Designing a minibinder against a fructose phosphotransferase

The binder covers a largely helical surface of the target, protein-N(pi)-phosphohistidine--D-fructose phosphotransferase. One target helix presents nonpolar side chains followed by a run of charged and polar ones, with loops and a pair of leucines from another helix nearby. The binder is a 63-residue chain with three helices.

Target sequence: MTTRAGRDEIQPFSSERNLHIVAVTACATGVAHTYMAAEQLEKLAKQYHFAIKIETQGVLGLKNPITDKDIFESELAIIASDITIDNPSRFDGCRILNVCINSLLLKPAEVIAAMRKSLNLPRGNVIDL

Starting binder sequence: SEEEREFLYKLFEDLGKRLVKKMKKQGNIDELRIVLEELDKDNDEEMKEYYQPFMKELRKALQ

Here is the predicted structure of the unmutated complex.
Amino acid sequence: MTTRAGRDEIQPFSSERNLHIVAVTACATGVAHTYMAAEQLEKLAKQYHFAIKIETQGVLGLKNPITDKDIFESELAIIASDITIDNPSRFDGCRILNVCINSLLLKPAEVIAAMRKSLNLPRGNVIDL
Amino acid sequence: SEEEREFLYKLFEDLGKRLVKKMKKQGNIDELRIVLEELDKDNDEEMKEYYQPFMKELRKALQ
Repeated sequence: MTTRAGRDEIQPFSSERNLHIVAVTACATGVAHTYMAAEQLEKLAKQYHFAIKIETQGVLGLKNPITDKDIFESELAIIASDITIDNPSRFDGCRILNVCINSLLLKPAEVIAAMRKSLNLPRGNVIDL
Repeated sequence: SEEEREFLYKLFEDLGKRLVKKMKKQGNIDELRIVLEELDKDNDEEMKEYYQPFMKELRKALQ
């Protein structure tokens, strides 16, 4: 029996809210999609109670870079990208969820379901949504 | 469906409001113009409809 009865459609990832996620959003042609994807991820983090740090890669350059320390402290990396991101090998050995930006924007419930699946698998698993 | 369409419109409106709030806090309002210009040129027929409520929020902030 959970203490949050009455909201069956939204289940948080952690009752203590200490799940740490890193993410990269990347778009080849501009900043619009990278910003939309980043806002969607922040919205989901608030809605489902997880902490997230988001690096954006786009025409204005790299912003908010994910460091090795950030990766070490995280449980899952979400790669929300239409292109190959910079330095993808830094995520080798992590739980990785690959999703294109349009799917993240249009199908956020599927992204949440994939996150739950990935977190129940060992580190090193890769899910392509 | 009309229900799914309305859900997505409300979602993209909210994403626009969130981006505006962030850019105002950071003092980066000029980036909203760049985003609008990029979306005006975007030819993605599936996404084009949903960009409109997002773009509307950005235009409001730039008035």

All structures and shifts in binding described here come from computation, and none has been checked by experiment.

At the outset, the binder's first helix lies along target Tyr35, Glu39, Gln40, Glu42 and Lys43 and also meets Leu105 and Leu106. Its second helix covers the target from Gly30 to Met36 and reaches Leu60 and Lys63. A loop and the third helix face target His33, Met36, Asn102 and Leu106. Substitutions always refer to the binder. Each mutant is made from, and compared with, the working design, meaning the best sequence up to that point.

1. R18M/E46Q decreases predicted affinity. In the binder's first helix, Arg18 forms a salt bridge with target Glu39; methionine gives up that charge pair while lying against target Glu39, Glu42 and Lys43. In the loop, Gln46 loses the faint contact that glutamate had with target Leu106. Binder Leu19, Met23 and Glu31 also let go of target Tyr35, though the second helix gains contacts with target Val59 and Leu60. The cost cannot be assigned to either substitution, and neither is kept.

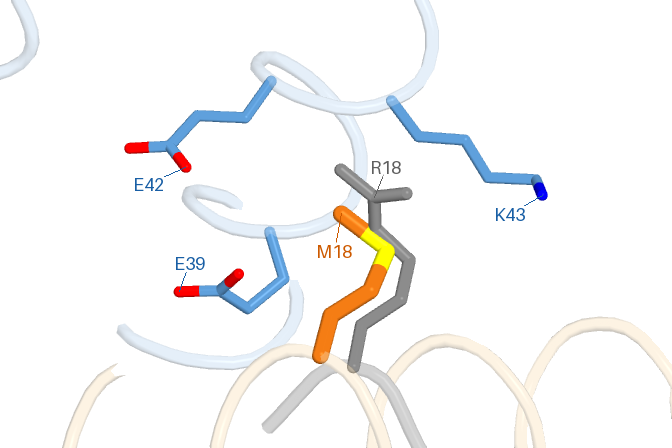
R18M beside target Glu39, Glu42 and Lys43, with the old side chain in gray, the new one in orange and target residues in blue. Throughout, dashed lines are the polar contacts of just the one model drawn; only those that persist from model to model count as bonds in the text.

2. L19V leaves predicted affinity essentially unchanged. Binder Leu19, in the first helix, rests against target Tyr35 and Glu39, which the shorter valine only grazes. Binder Lys22 loses its salt bridge with target Glu42, while binder Glu38 gains contact with target Ala32. Close packing at position 19 appears dispensable here, but trimming it brings no benefit, so leucine stays.

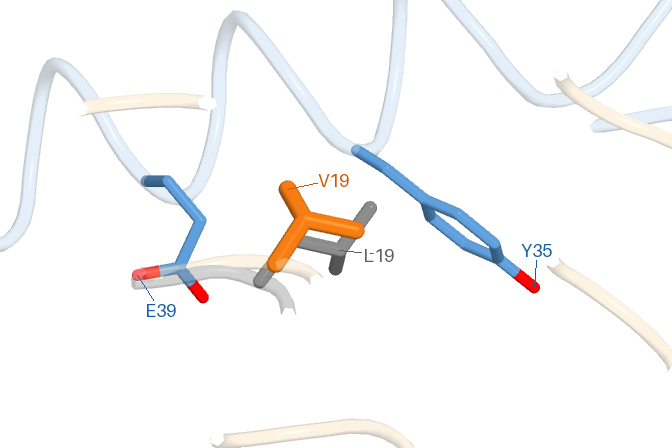
L19V with target Tyr35 and Glu39.

3. With L19I/L39V/D44R/E46H, predicted affinity decreases sharply. The mutant cannot be placed reliably on the target, so only the old contacts can guide us. Binder Leu19 and Leu39, which meet target Tyr35/Glu39 and Ala32/Met36 respectively, become β-branched residues, generally less comfortable in helices. The loop also loses acidic side chains near target Asn102 and Leu106. Any of these could contribute, and all are discarded.

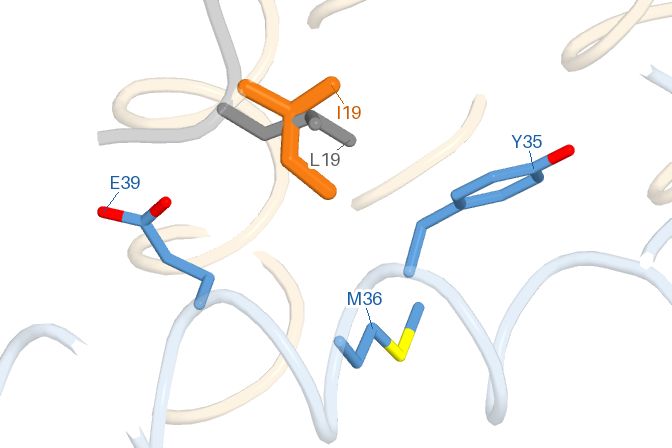
L19I with target Tyr35, Met36 and Glu39.

4. E46R/Y50H makes little difference to predicted affinity. Binder Tyr50, in the third helix, leans on target Leu106, and Glu46 brushes it; neither replacement holds a lasting contact. Binder Leu8 and Phe12 also leave that leucine, while the second helix picks up target Val59 and Leu60. These gains may offset the losses. The starting sequence remains the working design.

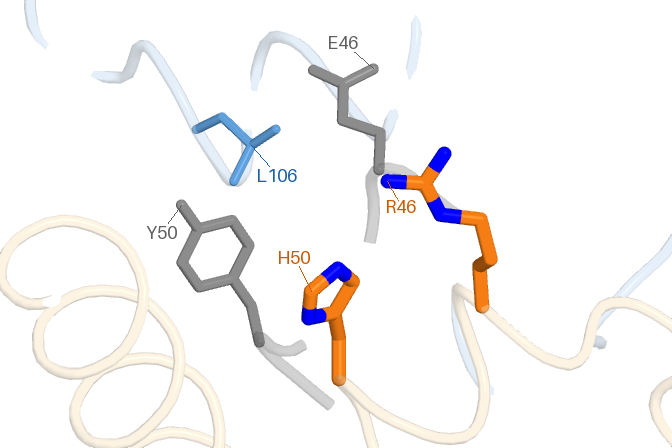
Y50H and E46R with target Leu106.

5. R18W/K22Y brings a large decrease in predicted affinity. The binder's Arg18 and Lys22 had formed salt bridges with target Glu39 and, for the lysine, Glu42. With aromatic rings in their place, the binder sits differently: Trp18 lies over target Tyr35, Ala38, Glu39 and Glu42, hydrogen bonding to the last, and Tyr22 hydrogen bonds to target Thr56 and the Ile54 backbone. These contacts apparently fail to replace the original fit against the acidic patch, and the pair is dropped.

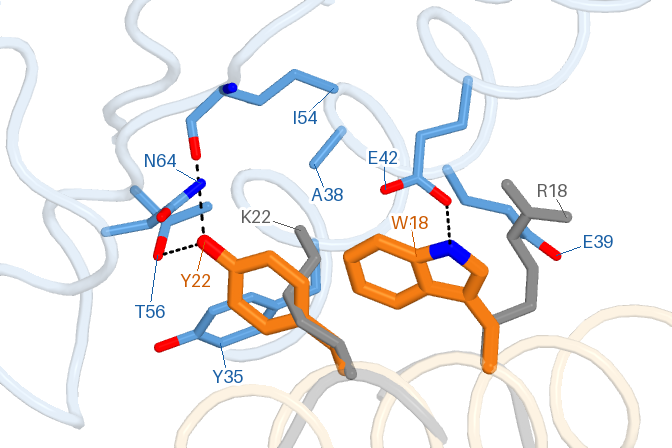
R18W and K22Y, with the old binder laid onto the new pose, among target Tyr35, Ala38, Glu39, Glu42, Ile54 and Thr56.

6. For M23I/D44H, predicted affinity decreases steeply. Binder Met23, in the first helix, reaches target Tyr35, but isoleucine does not, and His44 loses aspartate's slight contact with target Asn102. Binder Glu31 also loses its hydrogen bond to that tyrosine. Poorer coverage of the ring is a plausible cause, though the substitutions are not separated. Neither is retained.

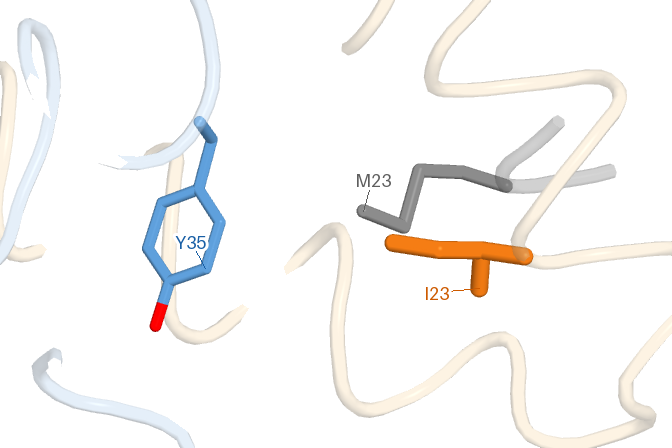
M23I with target Tyr35.

7. D44E increases predicted affinity. In the binder's loop, Asp44 only skims target Asn102, whereas glutamate forms a hydrogen bond with it. The charge is the same, so the likely explanation is reach: an extra methylene brings the carboxylate to the asparagine's amide. Binder Leu11 loses contact with target Lys43, yet the balance is favorable, and D44E enters the working design.

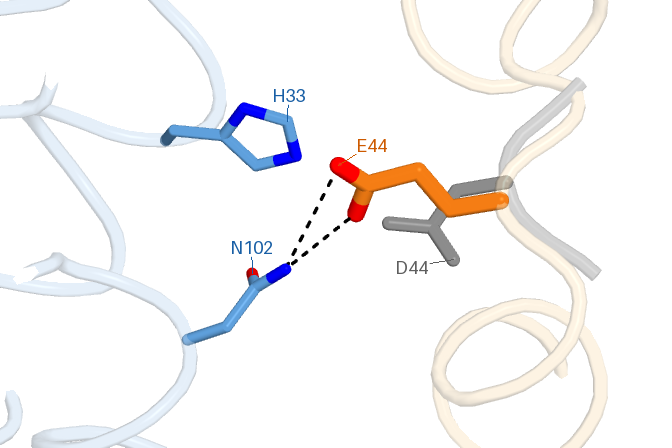
D44E with target His33 and Asn102.

8. L8H/R18M yields an increase in predicted affinity. Early in the binder's first helix, His8 preserves leucine's contact with target Leu106 and adds a hydrogen bond to its backbone. Met18 spans target Glu39, Glu42 and Lys43, whose side chains have nonpolar stems suited to methionine; the arginine in this working design touched Glu39 and Lys43 without a salt bridge. Binder Leu11 regains target Lys43, while Lys22 loses its bridge to target Glu42. Since R18M also appeared in the unfavorable mutant 1, His8 is a tempting explanation, but the background differs too. Both are carried forward.

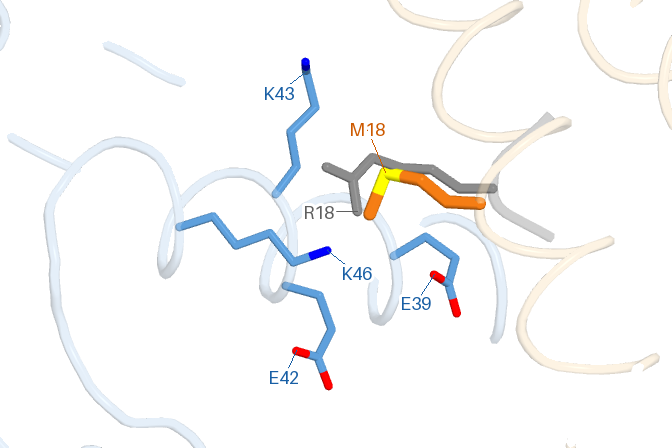
R18M with target Glu39, Glu42, Lys43 and Lys46.

9. L11I/F12Y/M23Y/F54Y decreases predicted affinity substantially. The binder shifts, with position 11 moving from target Gln40 and Lys43 to Leu106, and position 23 from target Tyr35 to Leu60. Binder Tyr12 and Tyr54 still meet target Met36, but Tyr12 loses target Leu105. The His8 hydrogen bond and the salt bridge from binder Asp14 to target Lys43 disappear. Added hydroxyls may suit the nonpolar patch poorly, although no substitution is isolated. The working design stands.

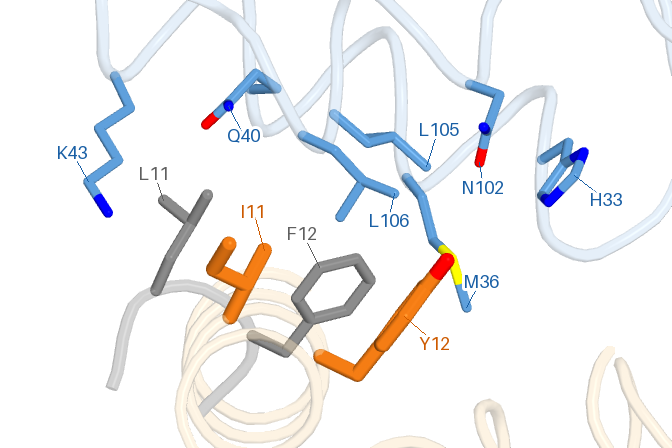
F12Y and L11I with target His33, Met36, Gln40, Lys43, Asn102, Leu105 and Leu106.

10. K22R has no appreciable effect on predicted affinity. Arginine keeps the salt bridge from binder position 22 to target Glu39 and extends to touch target Glu42. Either positive side chain seems to suit this acidic spot, and lysine stays for now.

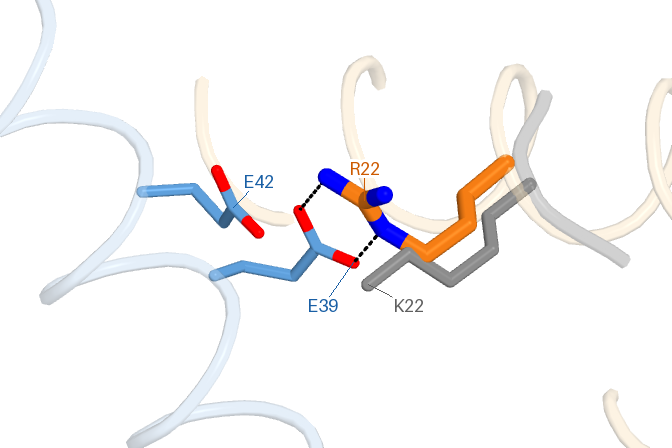
K22R with target Glu39 and Glu42.

11. F12L/D14A/L15A/K22Q produces a marked decrease in predicted affinity, and the modelled placement becomes uncertain. All lie in the binder's first helix. Smaller side chains replace Phe12, which covered target Met36 and Leu105, and Leu15, which covered target Glu39 and Gln40. The other substitutions remove the charges that paired with target Lys43 and Glu39. Losing packing and salt bridges together probably explains the result, and the mutant is set aside.

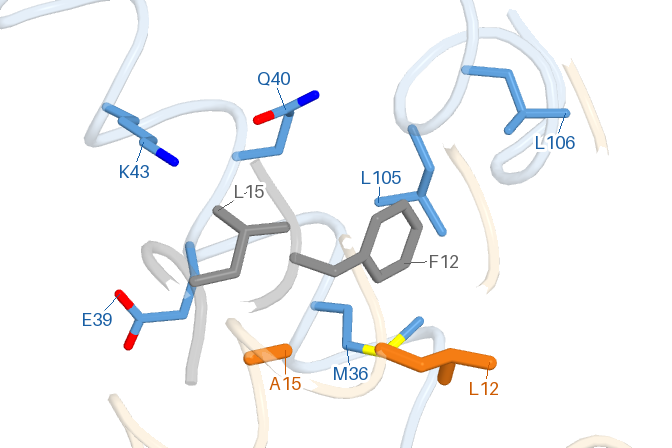
L15A and F12L with target Met36, Glu39, Gln40, Lys43, Leu105 and Leu106.

12. Under L15N/F54L, predicted affinity again decreases greatly. No dependable complex emerges. Asparagine puts a short polar group where binder Leu15 lay along target Glu39 and Gln40, and leucine removes the third-helix ring that met target Met36. Both changes could weaken nonpolar packing against the same target helix. Neither is adopted.

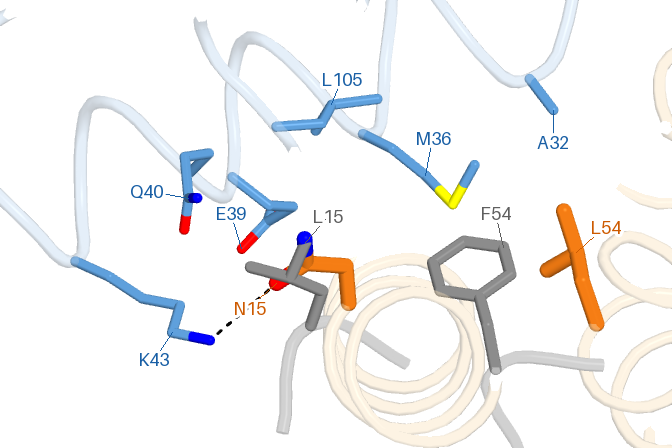
L15N and F54L with target Ala32, Met36, Glu39, Gln40, Lys43 and Leu105.

13. F12L/M18F causes a severe decrease in predicted affinity, with the binder's position left unresolved. Binder position 12 loses its ring beside target Met36 and Leu105, while a rigid ring replaces the flexible Met18 among target Glu39, Glu42 and Lys43. F12L is shared with mutant 11, which casts suspicion on it without isolating it. Phe12 and Met18 remain.

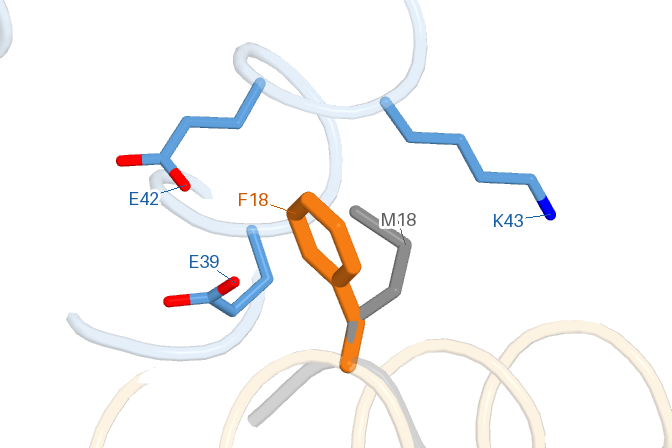
M18F with target Glu39, Glu42 and Lys43.

14. N28R holds predicted affinity roughly level. In the binder's second helix, Asn28 makes no persistent contact. Arginine reaches far enough to hydrogen bond with target Tyr35, but brings its positive charge near target Lys63. Attraction and repulsion may cancel, and the working design is unchanged.

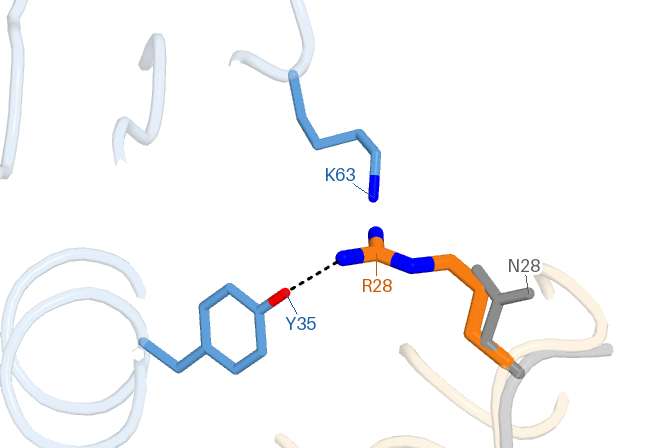
N28R with target Tyr35 and Lys63.

15. K22R/N28R/D40E/M47L increases predicted affinity. Binder Arg22 now forms salt bridges with both target Glu39 and Glu42, Arg28 behaves as before, and Glu40, like the aspartate it replaces, stays clear of the target. In the loop, Leu47 keeps methionine's contacts with target Asn102, Leu105 and Leu106 and adds His33. Binder Glu44 also meets His33, and binder Glu46 hydrogen bonds to Asn102, although binder Asp42 and Tyr51 each give up an interaction with the histidine. Each arginine made little difference alone, so a better-seated loop is a reasonable inference, but the credit belongs to the combination. All four join the working design.

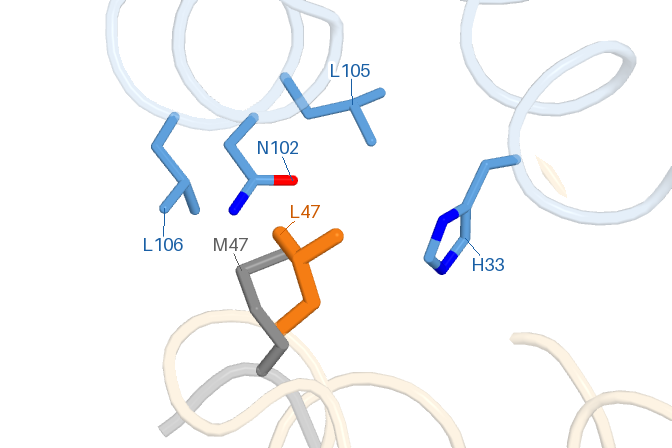
M47L with target His33, Asn102, Leu105 and Leu106.

16. With M18F/R28Q/I34T/L39I, the decrease in predicted affinity is large. Binder Phe18 touches target Glu39 and Lys43 but loses Glu42. In the second helix, Gln28 forfeits the hydrogen bond to target Tyr35, Thr34 loses isoleucine's contact with target Leu60, and Ile39 still meets target Ala32 and Met36. Binder Leu11 and Phe12 also change partners. The damage may be spread over both helices, and none of the substitutions is kept.

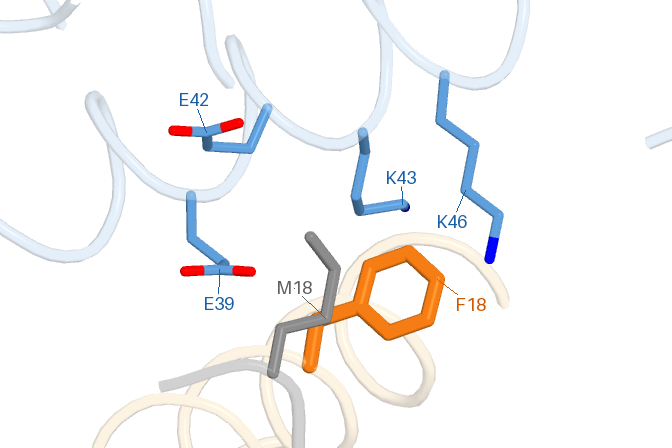
M18F with target Glu39, Glu42, Lys43 and Lys46.

17. L11H/R22Y/E38I/E44Y decreases predicted affinity heavily and leaves no trustworthy docking arrangement. Binder Glu38, in the second helix, had hydrogen bonded to the backbone of target Val31 and Ala32, which an isoleucine side chain cannot do. The tyrosines replace the binder's salt-bridging Arg22 and the Glu44 that bonded to target Asn102, while histidine replaces the leucine against target Gln40 and Lys43. The combined loss of polar anchors is a likely cause, and the working design is retained.

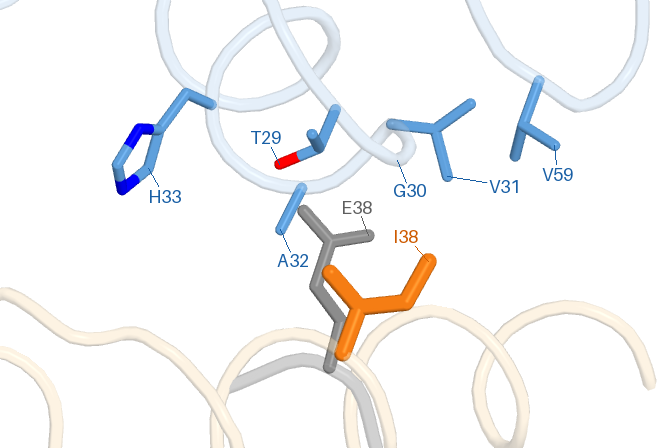
E38I, with the mutant laid onto the earlier design's pose, beside target Thr29, Gly30, Val31, Ala32, His33 and Val59.

The best design overall is mutant 15, which carries L8H/R18M/K22R/N28R/D40E/D44E/M47L. Its predicted affinity is far above that of the starting binder, and its interface is modelled with confidence.

Final binder sequence: SEEEREFHYKLFEDLGKMLVKRMKKQGRIDELRIVLEELEKDNEEELKEYYQPFMKELRKALQ

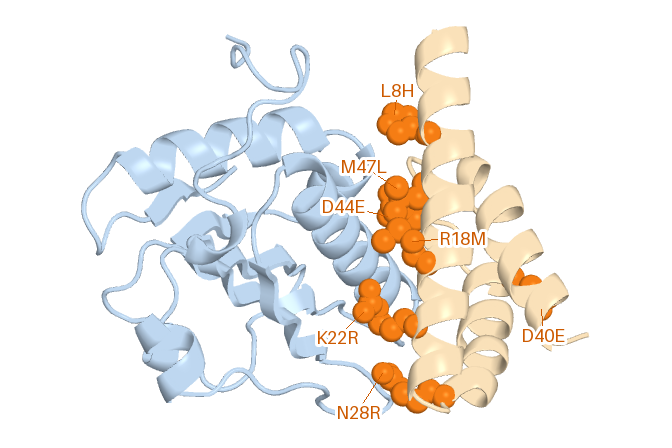
The final complex, with the target in pale blue, the binder in pale orange and side chains that differ from the start as orange spheres.

On this target, the predictions favor nonpolar coverage of Ala32, Met36, Leu105 and Leu106, supplied by binder Phe12, Leu39, Leu47 and Phe54. Binder Leu11, Leu15 and Met18 cover the stems of the polar side chains from target Glu39 to Lys43, while binder Met23, Glu31 and Val35 surround target Tyr35.

Around this core, the predictions favor polar groups that reach a partner: a positive side chain at binder position 22 for target Glu39 and Glu42, Asp14 for target Lys43, Glu38 for the backbone of target Val31 and Ala32, and His8 for the backbone of target Leu106. Glutamate at binder position 44, reaching target Asn102, has the clearest support, as the only substitution to increase predicted affinity alone.

The models argue against shrinking binder positions 12, 15 and 54, placing aromatic rings at 18 or 22, and removing several polar anchors together, though these warnings all come from combined substitutions. Positions 19 and 50 appear more forgiving, and a new hydrogen bond beside a repelling charge, as at position 28, may bring no predicted gain by itself.